# Substitutions in a minibinder against a bacterial NadR/Ttd14 AAA domain-containing protein

The target was a bacterial NadR/Ttd14 AAA domain-containing protein.

Target sequence: MFKLNSNLGLCGAHRTGKTTLAIAIASRLNIPFVRTTTSQVFAQLGLDPAEPMDFKTRLFVQNHVLDAAEQVWQNSAVPFVSDRTPIDMIAYTLADIQGKTEVDFDLLSQYIDRCFASTNQFFQNLAIIQPGIPLVYEDGKAALNAAYIEHINVLVIGLCRDSRLKANVFCNLRDTISLEIRILNILEYFGSI

Starting binder sequence: SIAQGQAYAQEILDDPDVDPDVKAYVQEKVDAGDEQYFDILSDADGIAEALLIAMLLYKASQQ

The two are predicted to dock like this:
């Protein structure tokens, strides 16, 4: 039977099945599945998530989201599996920069450095889960939604190649969509008997 | 969203083919207003994945 000696984080875009996979791995190994959320951060800051935010305010919120996440990870039994990591936080932050965004690069650079430092502190193992599961888009924005998922995937892959990252990284093959095979590939790469 | 997770939970509760022990666990989460549980369910891509997540979370609670 495989076991993990250190934390595992799954990174990748939404709608890749990484939540199901993280829960399944944690259950297989009888270790905690750890989920972090952002809704309590907005309430604590007195902010409305439906309101538009400028770039500096978004980074301020993102730093508090990371604070909240670190509290959860710090207080969790080790090893654990998480379906969210600071790598994902960087990817979504970068993906939201548009042509009109008034970027403060010093603040952005500090946030990115912090996210790498936090990843290095809490996640010795990272698995990139690529989009491969066929998706049905029920709204009229199917092409835009697919492009956004691919954009996040490219950012996550690129961030996991950054020299600031110290984690052991496994990137799955797109064609590996079976839950059981996904579990076994990850356990074979990171686990020990 | 929390609302999407709540919708999935209700759909599971309304399904007569779902294991009663899983439904009891889902009902417990609904009764508690457990927002983290609903947030987790909301990441499902459709009801089939939501049910799988619910079953896995129930299994984890028994360990």
């Amino acid at each position: 039977m495989f076991k993990l000696n250190s934390n595992l984080g799954l990174c990748g875009a939404h709608r890749t099945g990484k939540t199901t996979l993280a829960i399944a791995i944690a259950s297989r190994l009888n270790i905690p599945f750890v989920r972090t959320t952002t809704s309590q951060v907005f309430a604590q800051l007195g902010l409305d998530p439906a309101e538009p935010m400028d770039f500096k305010t978004r980074l301020f919120v993102q730093n508090h989201v990371l604070d909240a996440a670190e509290q959860v990870w710090q207080n969790s039994a080790v090893p654990f599996v998480s379906d969210r990591t600071p790598i994902d936080m960087i990817a979504y932050t970068l993906a939201d920069i548009q042509g009109k965004t008034e970027v403060d690069f010093d603040l952005l650079s500090q946030y990115i450095d912090r996210c790498f430092a936090s990843t290095n502190q809490f996640f010795q193992n990272l698995a990139i889960i690529q989009p491969g599961i066929p998706l049905v888009y029920e709204d009229g924005k199917a092409a835009l939604n697919a492009a956004y998922i691919e954009h996040i995937n490219v950012l996550v892959i690129g961030l996991c190649r950054d020299s600031r990252l110290k984690a052991n990284v496994f990137c799955n093959l797109r064609d590996t969509i079976s839950l059981e095979i996904r579990i076994l590939n990850i356990l074979e790469y990171f686990g020990s008997i | 969203s929390i609302a999407q997770g709540q919708a999935y939970a209700q759909e599971i509760l309304d399904d007569p083919d779902v294991d009663p022990d899983v439904k009891a666990y889902v009902q417990e989460k609904v009764d508690a207003g457990d927002e983290q549980y609903f947030d987790i369910l909301s990441d499902a891509d459709g009801i089939a994945e939501a049910l799988l997540i619910a079953m896995l979370l129930y299994k984890a609670s028994q360990q």

All structures and effects reported here were computed from a structural model and, though plausible, have not been verified by measurement.

## L56Q/Q63E

The predicted effect of L56Q/Q63E was strongly negative relative to the starting design, which remained the baseline. Binder L56, in helix 4, had rested against target I23 and A24, while the binder's terminal Q63 hydrogen-bonded to the backbone of target S27 and touched N30. The mutant could not be placed reliably on the target. A polar amide probably suited the nonpolar patch poorly, although the new charge at position 63 may also have contributed.

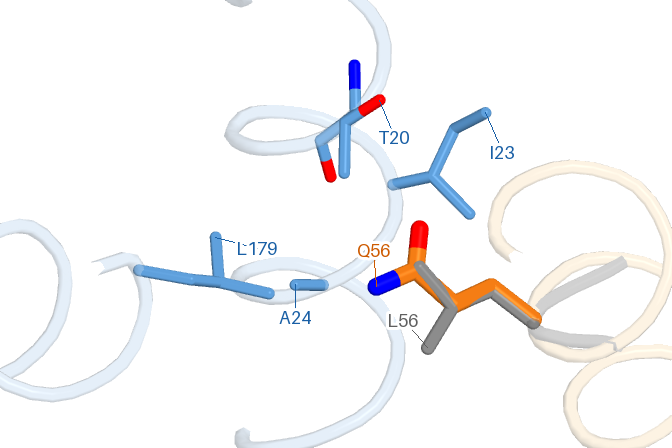
L56Q laid onto the baseline pose near target T20, I23, A24 and L179, with the old side chain gray, the new one orange and target residues blue. Here and below, any dashes link polar atoms that lie close in one sampled model; the text counts only contacts that most of the models share.

## L56F/L57S/K59N

L56F/L57S/K59N had a large negative predicted effect. In the baseline, both binder leucines met target I23, L56 also reached A24, and binder K59 only grazed target S27. No dependable binding mode emerged for the mutant. Phenylalanine may have been too bulky for the target helix, or serine too small and polar to cover it.

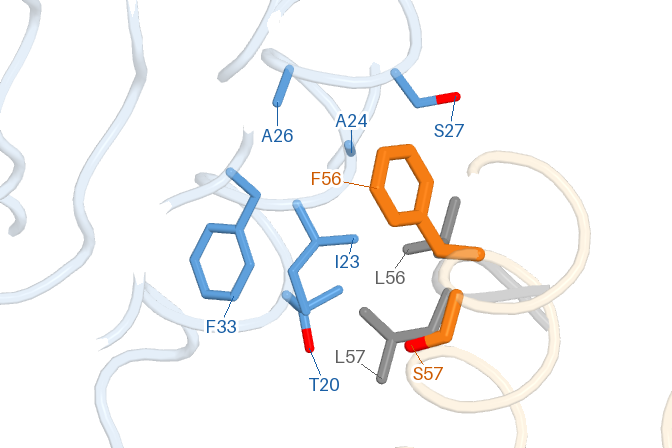
L56F and L57S superimposed on the baseline pose beside target I23, A24 and S27.

## Q36W/D39W/L57W

For Q36W/D39W/L57W, the predicted effect was sharply negative. In binder helix 3, Q36 had hydrogen-bonded to the backbone of target R35, and D39 had formed salt bridges with target R35 and R84. Tryptophan removed that negative charge and added bulk both here and beside target I23. Either change could explain why the mutant's position became uncertain.

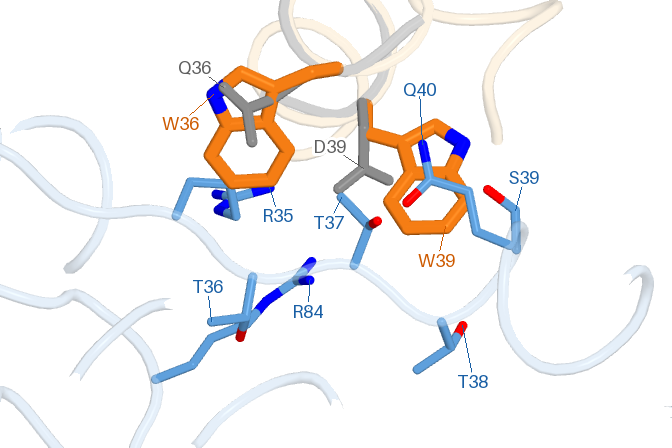
Q36W and D39W overlaid on the baseline pose near target R35, T37 and R84.

## M55E/Y58F

The predicted effect of M55E/Y58F was strongly positive, and this mutant became the baseline. Neither of these helix 4 positions made persistent contact with the target before or after substitution, so the contacts did not explain the gain. An influence on the binder's own fold or overall charge was possible, but the two substitutions were not tested separately.

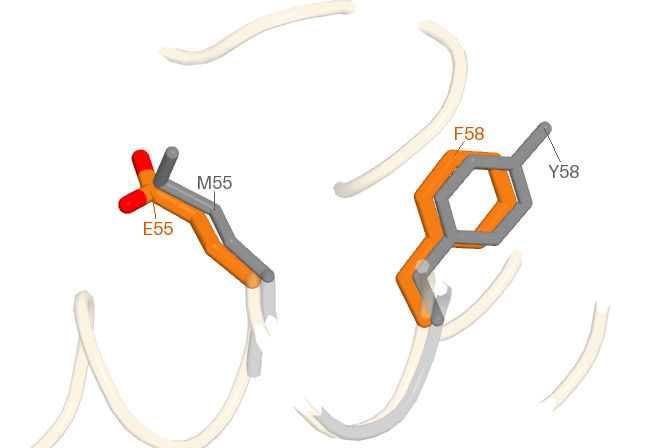
M55E and Y58F, with no target residue near enough to be shown.

## Q36H/L57V

Against the new baseline, Q36H/L57V was strongly negative in its predicted effect. Binder Q36 had lain along target R35 and bonded to its backbone, and binder L57 had touched target I23. The mutant lacked a reliable pose. Histidine may not have reproduced the geometry of the flexible glutamine, and valine is shorter than leucine and less favorable in a helix.

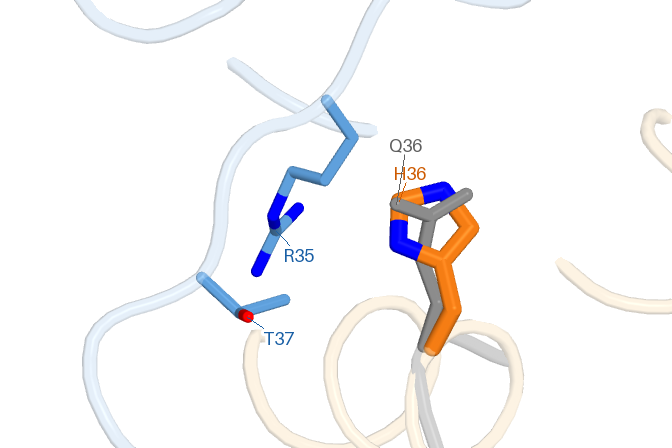
Q36H beside target R35 and T37.

## E35L/D39M/I40Y

A large negative effect was predicted for E35L/D39M/I40Y. Binder E35 had merely brushed target S39, but D39 had paired with target R35 and R84, and binder I40 had sat against F33 and R35 on a target strand. No convincing complex was obtained. Methionine could not replace the salt bridges, and tyrosine may have crowded the strand.

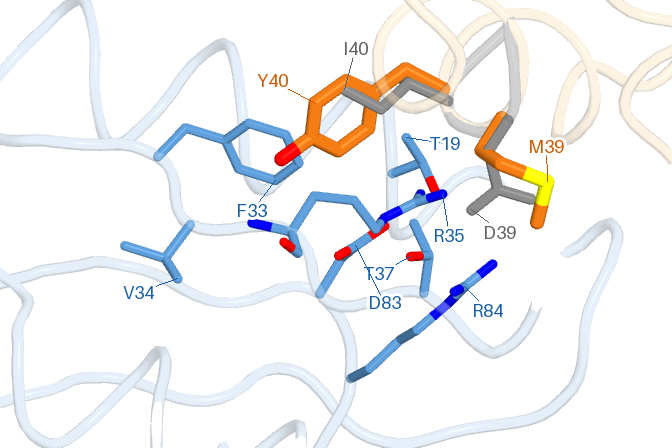
D39M and I40Y laid onto the baseline pose near target F33, R35 and R84.

## D39E/L56A

D39E/L56A gave a markedly negative predicted effect. Glutamate preserved the charge with which binder D39 had engaged target R35 and R84, but lengthened the side chain, while alanine removed most of the surface that binder L56 had presented to target A24. The mutant could not be positioned with confidence. Retaining the charge was thus insufficient in this combination, whether because of altered reach or lost nonpolar contact.

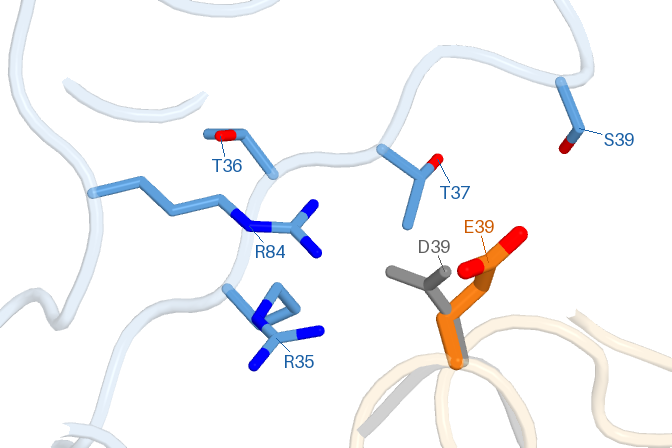
D39E superimposed on the baseline pose beside target R35 and R84.

## D45W/I53N/K59L

With D45W/I53N/K59L, the predicted effect was strongly negative. From a binder loop, D45 had formed a salt bridge with target R15 and a hydrogen bond to the backbone of V136. Binder I53 had leaned on target T20, whereas K59 was peripheral. The mutant had no trustworthy placement, plausibly because tryptophan could not stand in for the carboxylate and asparagine made a nonpolar contact polar.

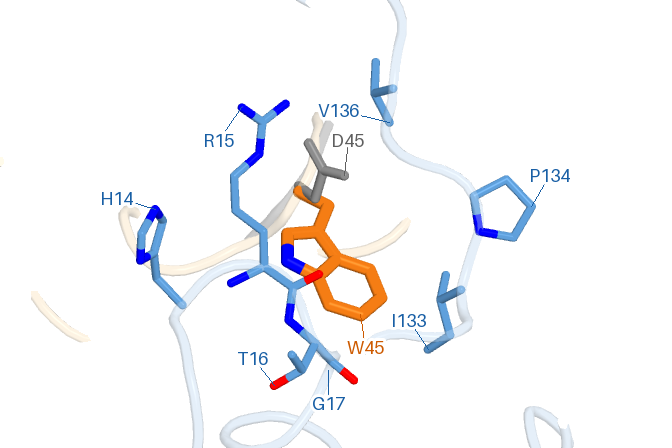
D45W overlaid on the baseline pose among target R15, P134 and V136.

## I40L/D43E/I53L

The predicted effect of I40L/D43E/I53L was large and negative. Local contacts mostly survived: binder L40 still met target F33 and R35, and binder L53 still met target T20. Binder E43 kept the salt bridges to target R35 and R84 and no longer lay close to the like-charged D83, but lacked the hydrogen bond that D43 had made to target T19.

Elsewhere, binder L52 gained contact with target L179, while binder Q36 lost its hold on target R35 and D39 lost its backbone hydrogen bond to that arginine. These conservative substitutions may together have shifted helix 3 against the target strand.

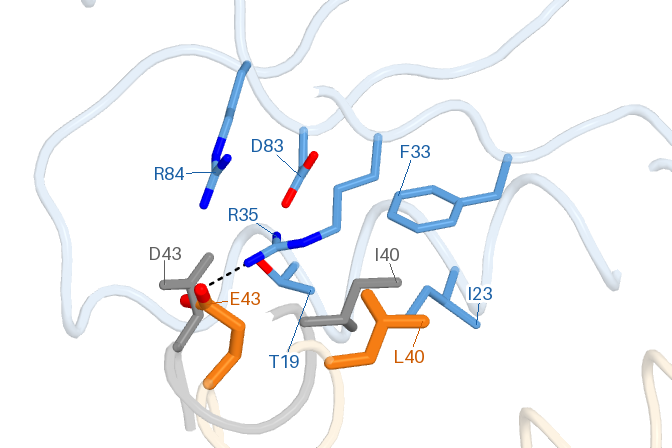
I40L and D43E with target T19, F33, R35, D83 and R84.

## E35I/L57K

E35I/L57K produced a sharply negative predicted effect, and no reliable arrangement of the complex was found. Binder E35 had hardly reached target S39, whereas L57 had contacted target I23. Placing a charged lysine against that hydrophobic side chain was the likelier cause, although it was not isolated.

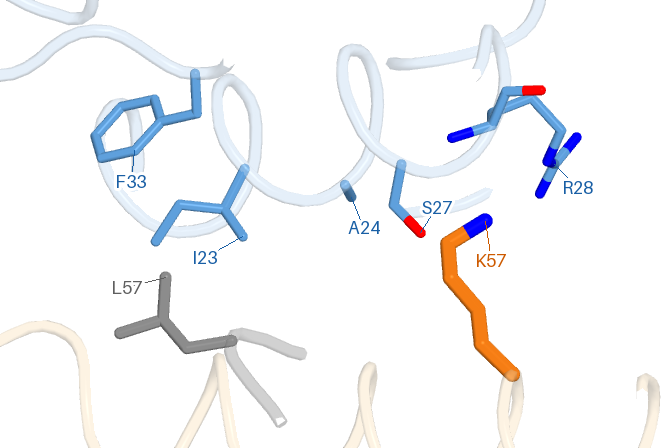
L57K laid onto the baseline pose near target I23, S27 and F33.

## Q4E/Y37F/A60K

Q4E/Y37F/A60K had a positive predicted effect, and all three substitutions were carried into the baseline. Binder positions 4, in helix 1, and 37, in helix 3, had no lasting target contact in either form. A60 had none either, but K60 extended from helix 4 to lie against target A26, S27 and P32 and hydrogen-bond to the backbone of I31. Lysine seemed suited to this site because its long aliphatic stem can cover surface while its amine donates to a backbone carbonyl. The other two substitutions may nevertheless have shared in the gain.

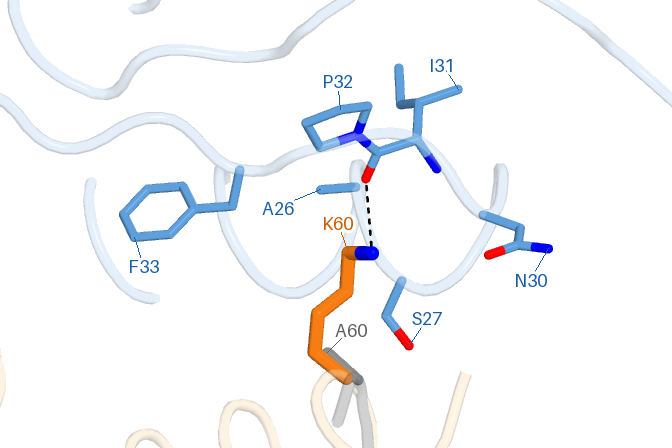
A60K beside target A26, S27, I31 and P32.

## D39N/D43S/Q63S

Relative to this baseline, the predicted effect of D39N/D43S/Q63S was strongly negative. Both binder aspartates had formed salt bridges with target R35 and R84, and binder Q63 had engaged target S27 and N30. The mutant's pose was uncertain. Neutralizing the acidic pair probably cost more than any relief of repulsion from target D83, and serine shortened the reach of the binder's terminus.

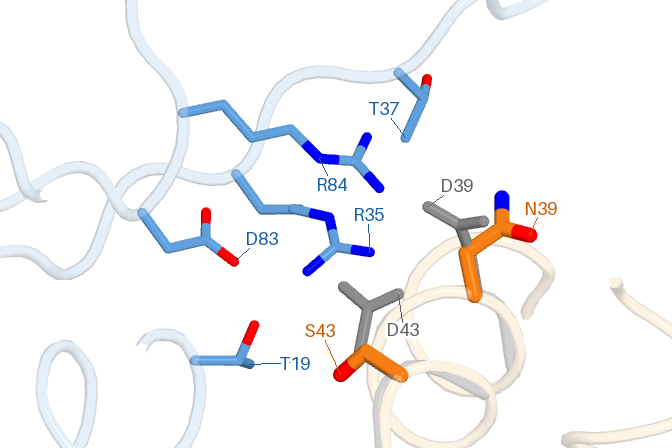
D39N and D43S superimposed on the baseline pose near target R35, D83 and R84.

## E49Q/Q63L

For E49Q/Q63L, a large negative effect was predicted. Binder E49, in helix 4, had hydrogen-bonded to target T20, and binder Q63 to target S27. No dependable pose remained. A leucine side chain cannot form hydrogen bonds, and glutamine is generally a weaker acceptor than glutamate, so either substitution could have been responsible.

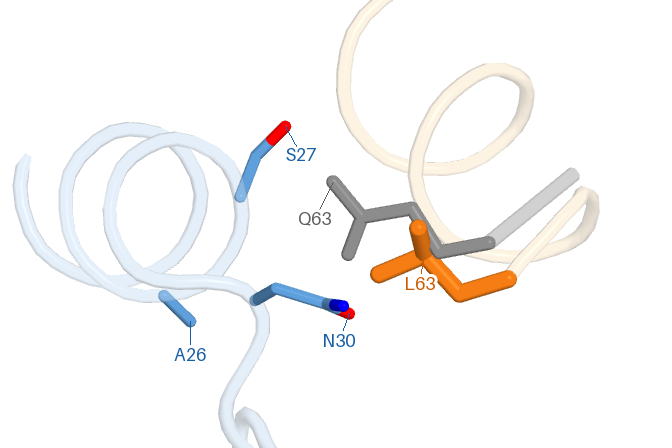
Q63L overlaid on the baseline pose beside target A26, S27 and N30.

## F37Y/E55M/K60A

F37Y/E55M/K60A, which restored three starting residues, had a strongly negative predicted effect. Alanine at binder position 60 gave up the contacts with target A26, S27, I31 and P32, while binder positions 37 and 55 still made no steady contact. The result was consistent with a useful role for K60, but indirect contributions from E55 or F37 could not be excluded.

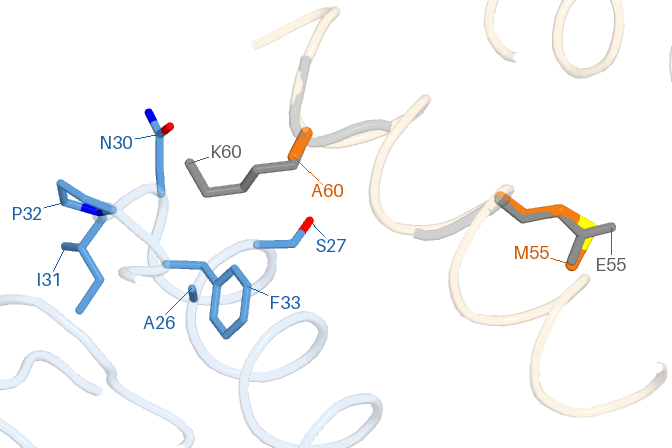
K60A and E55M, shown with target A26, S27, I31 and P32.

## Q36L/L56P/K60R

The effect predicted for Q36L/L56P/K60R was markedly negative. Binder L56 had covered target T20, I23 and A24, while binder Q36 and K60 had bonded to the target backbone at R35 and I31, respectively. The mutant could not be reliably placed. Proline probably distorted helix 4, and leucine removed the amide at position 36, so the suitability of arginine at position 60 remained unresolved.

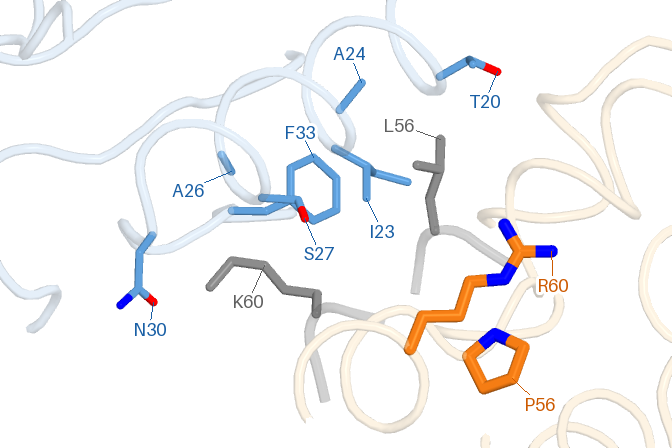
L56P and K60R laid onto the baseline pose near target T20, I23, A24 and S27.

## L57I/K60Y

L57I/K60Y was strongly negative in predicted effect. Binder I57 maintained contact with target I23, but Y60 touched only target S27, losing A26, P32 and the hydrogen bond to I31. Farther away, binder Q36 disengaged from target R35, and binder D45 lost its bond to the backbone of target V136. The aromatic ring, the branched isoleucine or both may have altered how the whole binder sat.

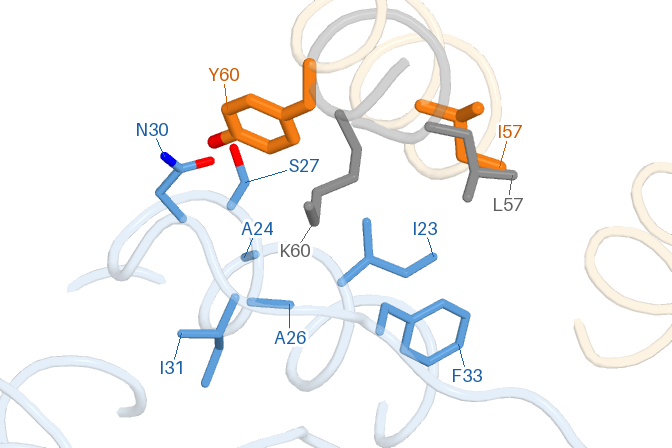
L57I and K60Y with target I23, A26, S27 and I31.

## Q4E/Y37F/M55E/Y58F/A60K

The best design overall carried Q4E/Y37F/M55E/Y58F/A60K. Their combined predicted effect relative to the start was strongly positive, and the interface was modelled with confidence.

Final binder sequence: SIAEGQAYAQEILDDPDVDPDVKAYVQEKVDAGDEQFFDILSDADGIAEALLIAELLFKKSQQ

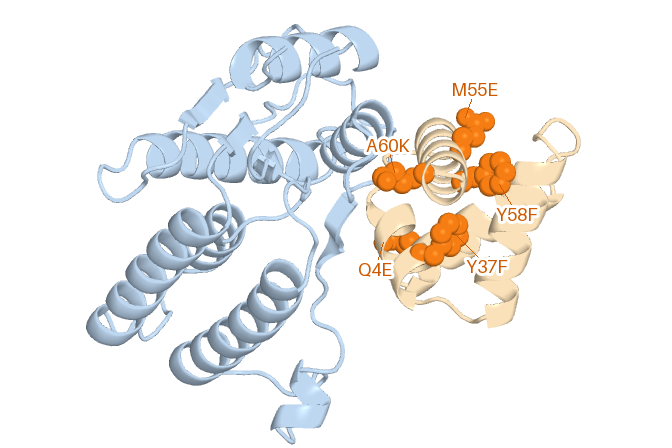
The final complex, with the target pale blue, the binder pale orange and side chains that differ from the start as orange spheres.

The predictions favored a binder that met the target's arginines with short acidic side chains: aspartates at binder positions 39 and 43 for target R35 and R84, and at 45 for target R15. They also favored closely fitted aliphatic residues, with binder I40 against target F33 and R35, and binder L52, I53, L56 and L57 along the target helix bearing T20, I23 and A24. Long polar side chains supplied hydrogen bonds, from binder Q36, E49, K60 and Q63 to target R35, T20, I31 and S27, respectively. Binder E4, F37, E55 and F58 accompanied the gains without steady target contacts.

Because every mutant combined substitutions, these preferences remained inferences at the level of single positions. The predictions disfavored combinations that neutralized the interface acids, put polar, small or helix-breaking residues on the nonpolar face of helix 4, or introduced aromatic bulk at contact positions. Even a set of conservative exchanges fared poorly, suggesting that this target called for the appropriate side-chain length and branching as well as matching charge and polarity.